Interviewer: The target is a helix-turn-helix protein from Actinocrispum wychmicini.

Target sequence: MRWWPVSIEAIRWALNAAPIPRDRRDASSLAVVLVGLANHADPDGRNAFPSLARLAQYTRLSERSIRYALRELEKLDLIQGSDPDIVAAYVKRADRRPNGYDLAMHRHDCGQSG

Starting nanobody, numbered sequentially along the chain: QVQLVETGGGLVQAGGSLRLSCAASGNISDMFFLGWYRQAPGKQRELVAAILLGGRTAYADSVQGRFTISRDNAKNAVYLQMNSLTPEDTAVYFCNAIDLSASRGAGIYDYWGQGTQVTVSS

Here is the predicted structure of the unmutated complex.
Amino acid sequence: MRWWPVSIEAIRWALNAAPIPRDRRDASSLAVVLVGLANHADPDGRNAFPSLARLAQYTRLSERSIRYALRELEKLDLIQGSDPDIVAAYVKRADRRPNGYDLAMHRHDCGQSG
Amino acid sequence: QVQLVETGGGLVQAGGSLRLSCAASGNISDMFFLGWYRQAPGKQRELVAAILLGGRTAYADSVQGRFTISRDNAKNAVYLQMNSLTPEDTAVYFCNAIDLSASRGAGIYDYWGQGTQVTVSS
């Protein structure tokens, strides 16, 4: 795992500003996984590559639930895959390389504020 | 339910130091986020310092190098050591804890103290 400085802006965005639809039954699971990713993002909100086990430690969700939440967050355009060359530079073993994600921090709760 | 109580605020001269304490009524060792916020009159509440699960810390730019957040799991307490204080640090300081591990399902469970006043005079 690579150690960036903690990005307060990424964490605040994930906690308070990311536009997760509130009427979804899985909204809480999406929120906690997004916050878990933000804990590993660089200052620009990019290149978060925590393992599923690490996310499970933070969120107390099963790894299956985390995989589901990650897919749903991608469908919502709140995360996208990182540049694989950057993740590969930090995790040399390809068979142990976690997926990397960039946070869409430009997205805000715009549907509510207009 | 976790209750948070802040102590250690008061009046201090510019250049001085204060140590804020936040006592929790419940176990804080597994909290995702333990932090201090502050709110000056007429301003929005802002994050000052945080400890994340795993021990990583973060600071607002305006306090970096002057303030230190720490925790004591045995005492269920969070601290903010504030050095080199200036009048711009005058605010009500709030302790905050965020738990992601609800017994009834995933969620963000947000706990706040009532706040403690810090006043820095010139």

Designer: All structures and binding outcomes here are computed predictions, not measurements.

Interviewer: The first round is F32I/S101R. The binder's Phe32, in CDR1, touches target Val35 and Asn39, and its Ser101, in CDR3, touches target Arg60. Is binding tightened or loosened?

Designer: Seemingly neither, as modelled, so the start remains the parent sequence. The binder shifts, Ile32 meets target Leu15, and Arg101 finds no steady partner, perhaps repelled by Arg60.

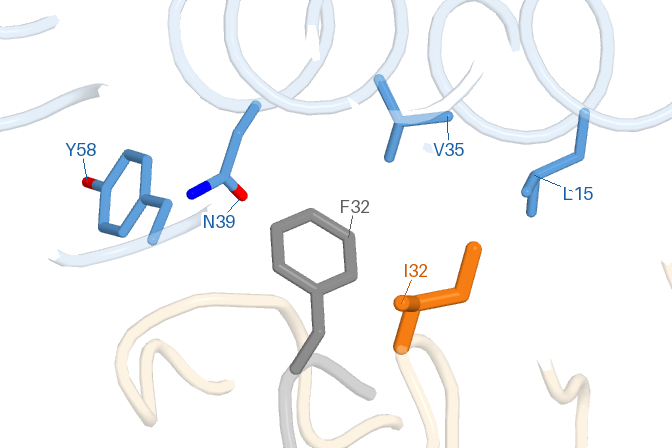
F32I beside target Leu15, Val35 and Asn39, with the old side chain gray, the new one orange and target residues blue. These views use one predicted model apiece and draw its polar contacts as dashes; some don't hold up in repeat predictions, and the text doesn't count them.

Interviewer: Does F32Y/F33D/L53E/A106W hurt binding? Besides Phe32, it replaces residues touching target Ile11, Tyr58 and Leu61, respectively.

Designer: Yes, it hurts predicted binding, and no reliable pose emerges. Putting charged aspartate against nonpolar Ile11 is one plausible cost.

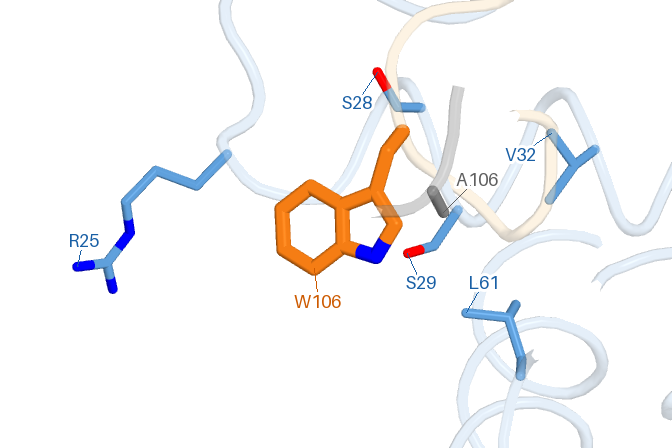
A106W laid onto the earlier pose, near target Ser28, Val32 and Leu61.

Interviewer: In CDR2, Leu53 rests on target Tyr58, while Asp99 in CDR3 has no steady partner. Is L53I/D99W stronger or weaker than the parent sequence?

Designer: Neither, it is predicted about on par and is not kept. Ile53 preserves the Tyr58 contact, as suits a similar side chain, and Trp99 lies against target Arg60 without evident benefit.

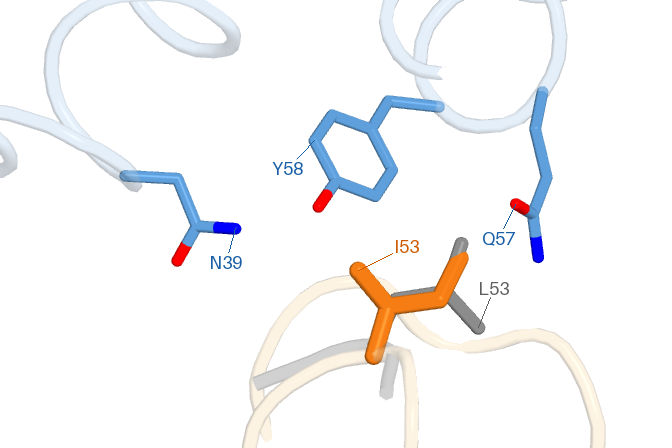
L53I beside target Asn39 and Tyr58.

Interviewer: Would A58M/G107H bind any differently? Ala58 sits against target Val6 and Ile8, and Gly107 grazes target Ser28 and Val32.

Designer: Yes, more weakly in the prediction, with no dependable pose. One or both sites may lack room for a larger residue.

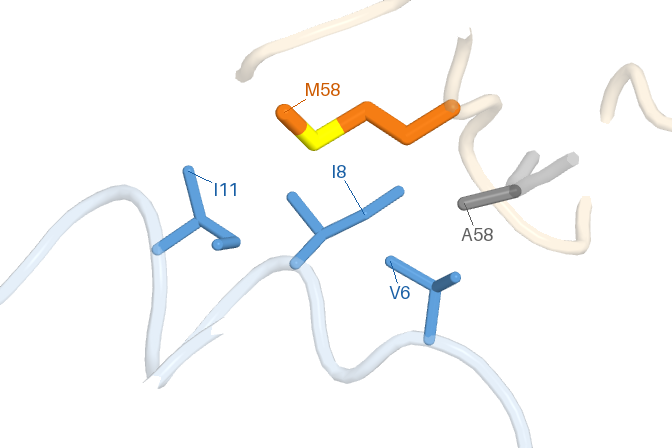
A58M beside target Val6, Ile8 and Ile11.

Interviewer: Take D30N/L52R/R56G/S101T. Asp30 forms a salt bridge with target Arg60, which Ser101 also touches. Leu52 contacts target Val6 and Ile11, while Arg56 touches Val6 and hydrogen-bonds to the target's Asn39 backbone. True or false: it no longer binds as well.

Designer: True, it is expected to bind less well, and its placement is uncertain. Arg52 may bring charge into a hydrophobic patch, though no substitution is isolated.

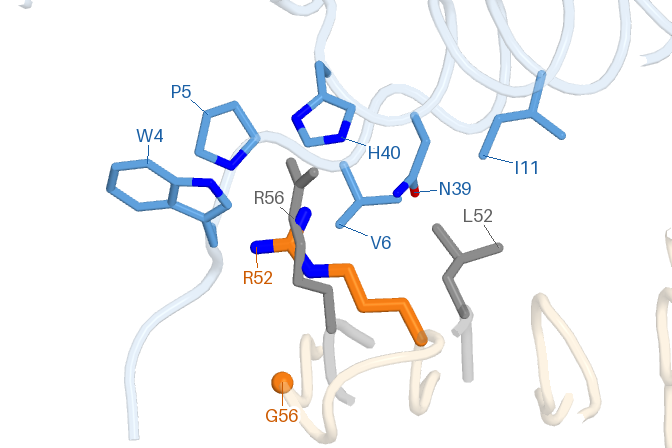
L52R/R56G near target Val6, Ile11 and Asn39.

Interviewer: F32L/L52F/L100A/S101I alters three of those same contacting residues, plus Leu100, which lies on target Val32. Is binding tightened or loosened?

Designer: Loosened, by the look of the prediction, which settles on no pose. Shrinking positions 32 and 100 could leave gaps, and Phe52 could crowd its site.

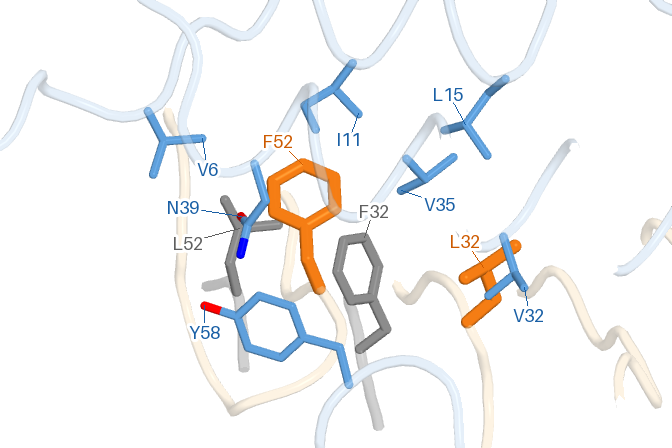
F32L/L52F near target Val6, Ile11 and Val35.

Interviewer: Does L53E/A106G hurt binding? The old residues touch target Tyr58 and Leu61, respectively.

Designer: No, predicted binding is essentially unchanged, and the parent sequence stays. Glu53 keeps Tyr58 and forms a salt bridge with target Arg54, while Gly106 only brushes target Ser28. Gains may be offset by losses, such as Leu52's contact with target Ile11.

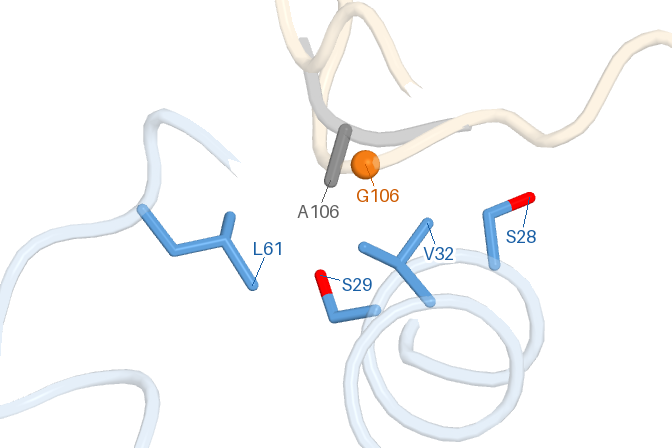
A106G near target Ser28 and Leu61.

Interviewer: Is F32W/F33P/L100I/A106P stronger or weaker? The outgoing residues cover target Val35, Asn39, Ile11, Val32 and Leu61.

Designer: Weaker, as computed, and without a trustworthy pose. Proline restricts the backbone, so either new proline might distort its loop.

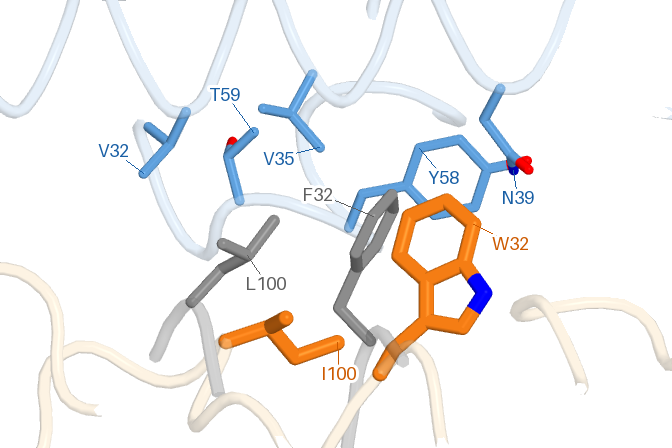
F32W/L100I laid onto the earlier pose, near target Val32, Val35 and Tyr58.

Interviewer: Would D30S/R56G bind any differently? It removes Asp30's salt bridge to target Arg60 and the arginine reaching target Val6 and Asn39.

Designer: Yes, far more strongly by prediction, and it becomes the parent sequence. Ser30 hydrogen-bonds to Arg60, and Gly56 just skims target Arg2 and Val6. The binder's Leu52 now meets Asn39, and its Leu53 backbone hydrogen-bonds to target Asn39 and Tyr58. Losing the bulky arginine may let CDR2 settle closer, although R56G also appeared in a weaker variant and neither substitution is tested alone.

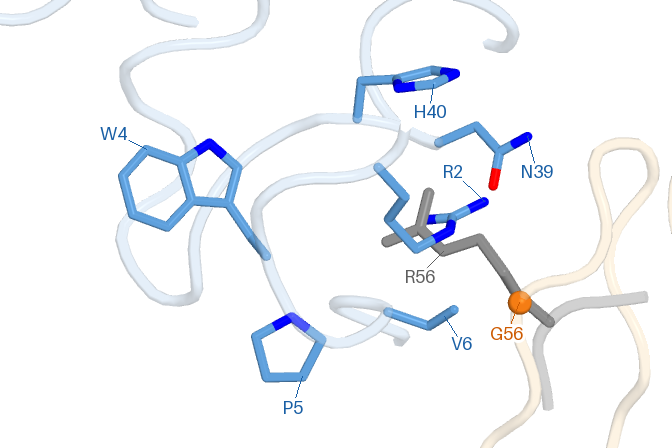
R56G near target Arg2, Val6 and Asn39.

Interviewer: Next is L53I/L100I. Leu53 has those backbone bonds and rests on target Tyr58, and Leu100 now touches target Val32 and Val35. True or false: it no longer binds as well.

Designer: False; it is predicted to bind better and is carried forward. Ile53 keeps the Asn39 bond and Tyr58 packing, but loses the Tyr58 bond. Ile100 adds contact with Tyr58, and binder Ala102 bonds backbone to backbone with target Thr59. Isoleucine's branching may fit better, more likely at 100, since L53I brought no gain alongside D99W.

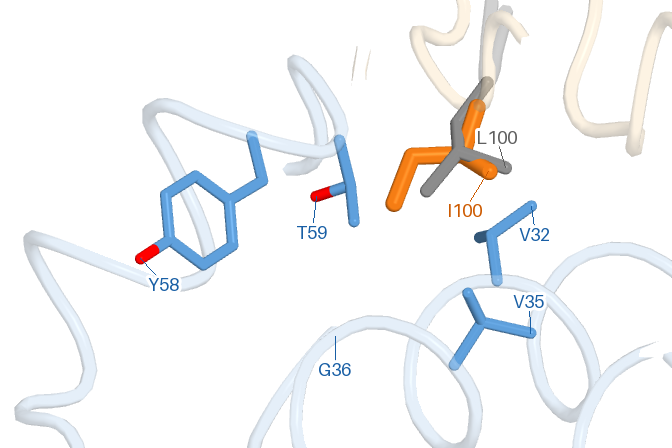
L100I among target Val32, Val35 and Tyr58.

Interviewer: With G56Y/I100L, is binding tightened or loosened? Gly56 skims target Arg2 and Val6, and Ile100 touches target Val32, Val35 and Tyr58.

Designer: Greatly loosened, as modelled. Tyr56 leans on Arg2, Leu100 loses Tyr58, and the backbone bonds to target Asn39 and Thr59 disappear. Bulk at 56 may push CDR2 away again.

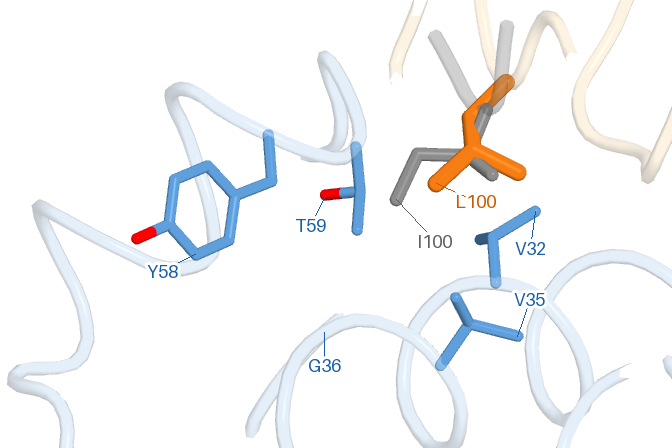
I100L among target Val32, Val35 and Tyr58.

Interviewer: Does F33W/T57V/S101D/A106S hurt binding? Currently Phe33 and Thr57 only graze target Ile8 and Val6, respectively, while Ser101 touches target Arg60 and Ala106 target Ser28.

Designer: No, it helps in the prediction, giving a new parent sequence. Trp33 covers target Ile8 and Ile11, while Val57 and Ser106 make only glancing contact. Binder Asp101 and Asp99 both form salt bridges with Arg60, and Ser30 hydrogen-bonds to it. The larger ring and the charge pairing could both contribute.

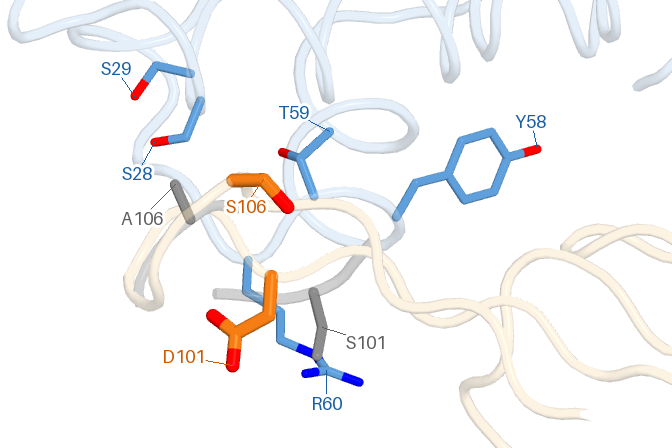
S101D/A106S near target Ser28 and Arg60.

Interviewer: Ile100 now touches target Val32 and Thr59. Ala102 contacts target Val32 and Leu61, and its backbone bonds to target Ser28. Is I100L/A102T stronger or weaker?

Designer: Neither, it is computed to be about level and is not kept. Leu100 touches target Val32 and Val35, and Thr102 keeps alanine's neighbours. A new backbone bond from Leu100 to target Arg60 may offset the loss of Asp101's salt bridge.

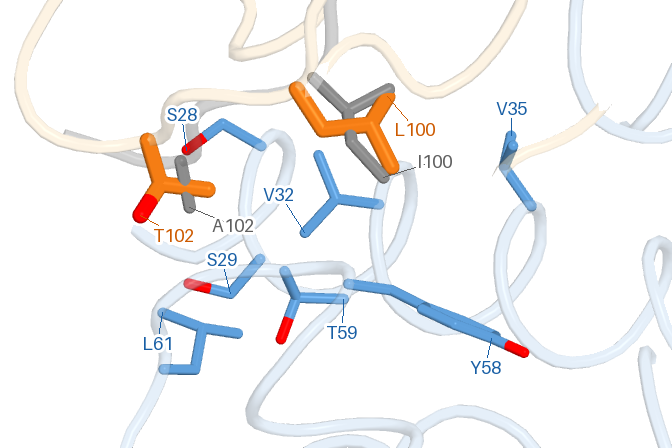
I100L/A102T near target Ser28, Val32 and Leu61.

Interviewer: Would I100G/D101Y bind any differently? Ile100 sits on target Val32 and Thr59, and Asp101 pairs with target Arg60.

Designer: Yes, far more weakly by prediction, with no convincing pose. Removing both a hydrophobic anchor and a charge partner is the likely reason.

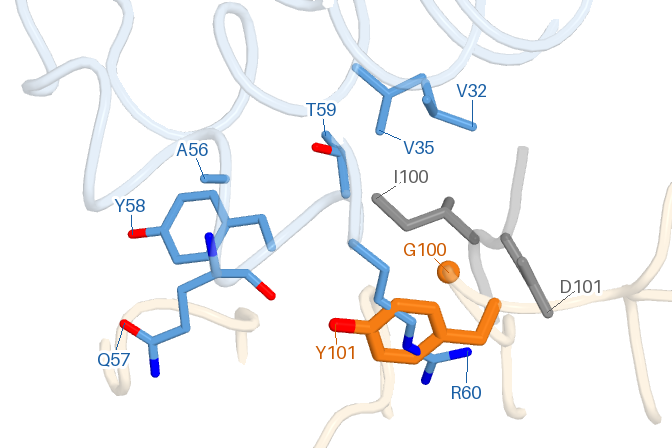
I100G/D101Y laid onto the earlier pose, near target Val32, Thr59 and Arg60.

Interviewer: Ser30 hydrogen-bonds to target Arg60, and Gly56 brushes target Arg2 and Val6. True or false: with S30D/G56D, binding falls below the parent sequence's.

Designer: True, modelled binding is weaker. Asp56 gains a salt bridge with Arg2, but Asp30 hardly reaches Arg60, and Ile53 loses its backbone bond to target Asn39. As with arginine and tyrosine, a side chain at 56 seems to hinder CDR2's seating.

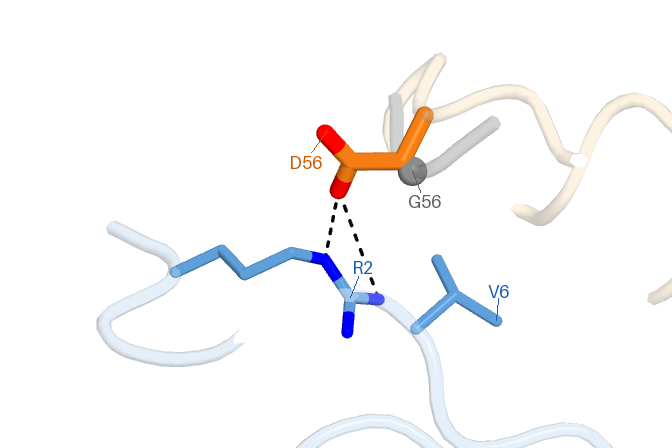
G56D beside target Arg2 and Val6.

Interviewer: With I100S/G107F, is binding tightened or loosened? Ile100 contacts target Val32 and Thr59, and Gly107 grazes target Ser28 and Val32.

Designer: Much loosened, the prediction suggests, and the pose is unresolved. Serine is probably too small and polar for that spot, and phenylalanine may not fit at 107.

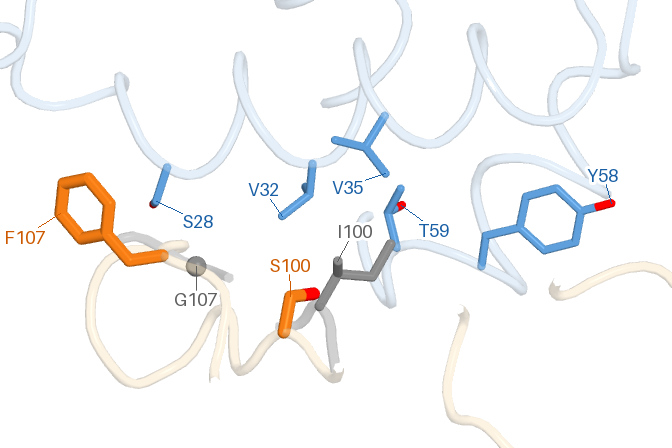
I100S/G107F laid onto the earlier pose, near target Ser28, Val32 and Thr59.

Interviewer: Does F32L/I100F hurt binding? It replaces that same isoleucine and the ring lying on target Ile11, Val35 and Asn39.

Designer: Yes, predicted binding suffers badly, with no reliable placement. Leucine may underfill one site while phenylalanine overfills the other.

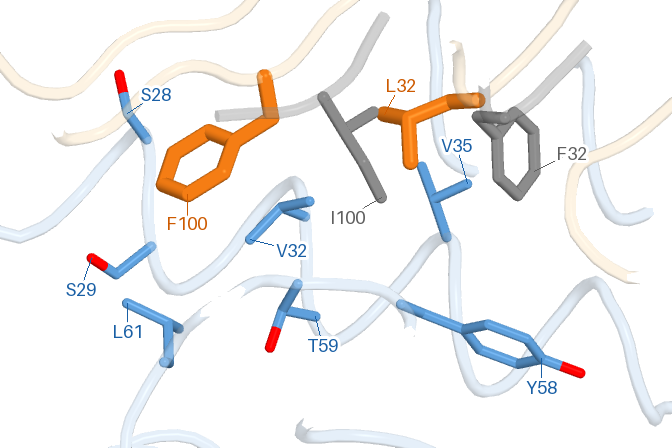
F32L/I100F near target Val32, Val35 and Tyr58.

Interviewer: Is I53V/I100Y stronger or weaker? Ile53 engages target Asn39 and Tyr58, and Ile100 target Val32 and Thr59.

Designer: Far weaker, as computed, with no clear pose. Tyrosine may be too large at 100, though the shorter Val53 could also cost packing.

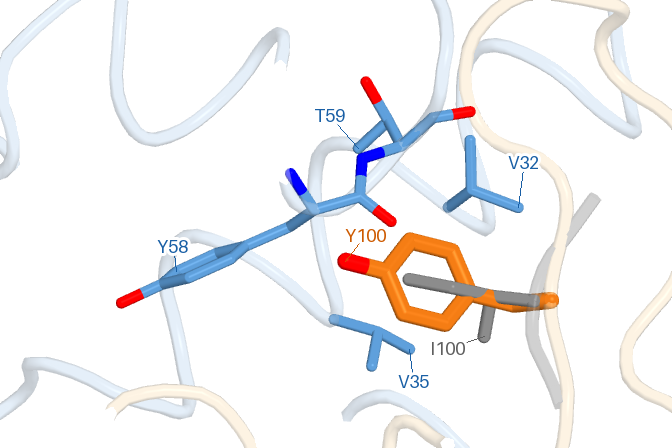
I100Y laid onto the earlier pose, near target Val32, Tyr58 and Thr59.

Interviewer: Would W33F/D99W bind any differently? Trp33 covers target Ile8 and Ile11, and Asp99 pairs with target Arg60.

Designer: Yes, it is expected to bind far more weakly. The binder shifts, Phe33 meets target Ile11 and Leu15, Trp99 has no steady partner, and Ser30 loses its bond to Arg60. D99W was tolerated earlier, when Asp99 had no salt bridge to lose, so that loss, the smaller ring or both may explain the drop.

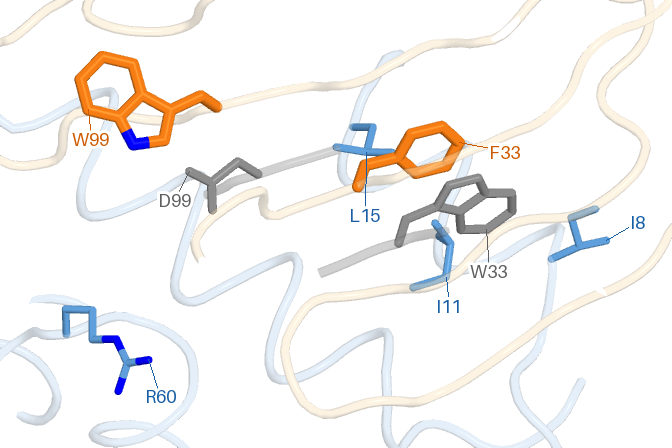
W33F/D99W near target Ile8, Ile11, Leu15 and Arg60.

Interviewer: Which design comes out best?

Designer: The one combining D30S/R56G, L53I/L100I and F33W/T57V/S101D/A106S. It is predicted to bind far better than the start, with a confidently modelled interface.

Its sequence: QVQLVETGGGLVQAGGSLRLSCAASGNISSMFWLGWYRQAPGKQRELVAAILIGGGVAYADSVQGRFTISRDNAKNAVYLQMNSLTPEDTAVYFCNAIDIDASRGSGIYDYWGQGTQVTVSS

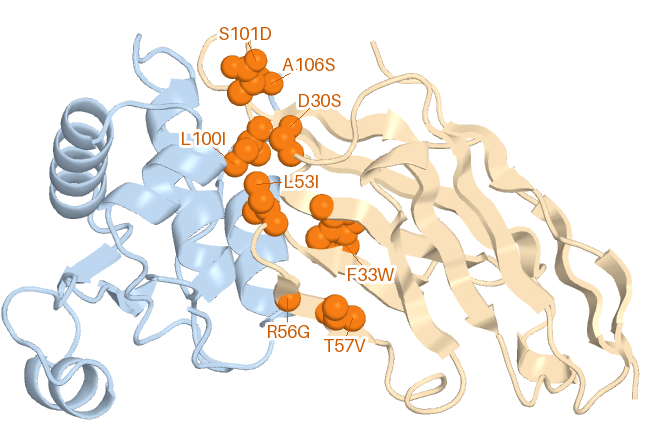
The final complex, with the target pale blue, the binder pale orange and side chains that differ from the start as orange spheres.

Interviewer: What does this target want from a binder?

Designer: The predictions favor hydrophobic cover for target Val6, Ile8, Ile11, Leu15 and Val35, supplied by the binder's aromatic Phe32 and Trp33 together with Leu47, Leu52, Ala58, Ile98 and Ile108. In CDR2 they favor glycine at 56, apparently letting Ile53 bond through its backbone to target Asn39 while resting on target Tyr58. In CDR3 they favor isoleucine or leucine at 100 and a small residue at 102, both against target Val32. Target Arg60 is best met by the binder's Asp99, Asp101 and Ser30.

Because substitutions came in groups, the warnings are inferences: avoid tiny, polar or aromatic residues at binder position 100, side chains at 56, bulk at 58 or 107, and charge at 33 or 52.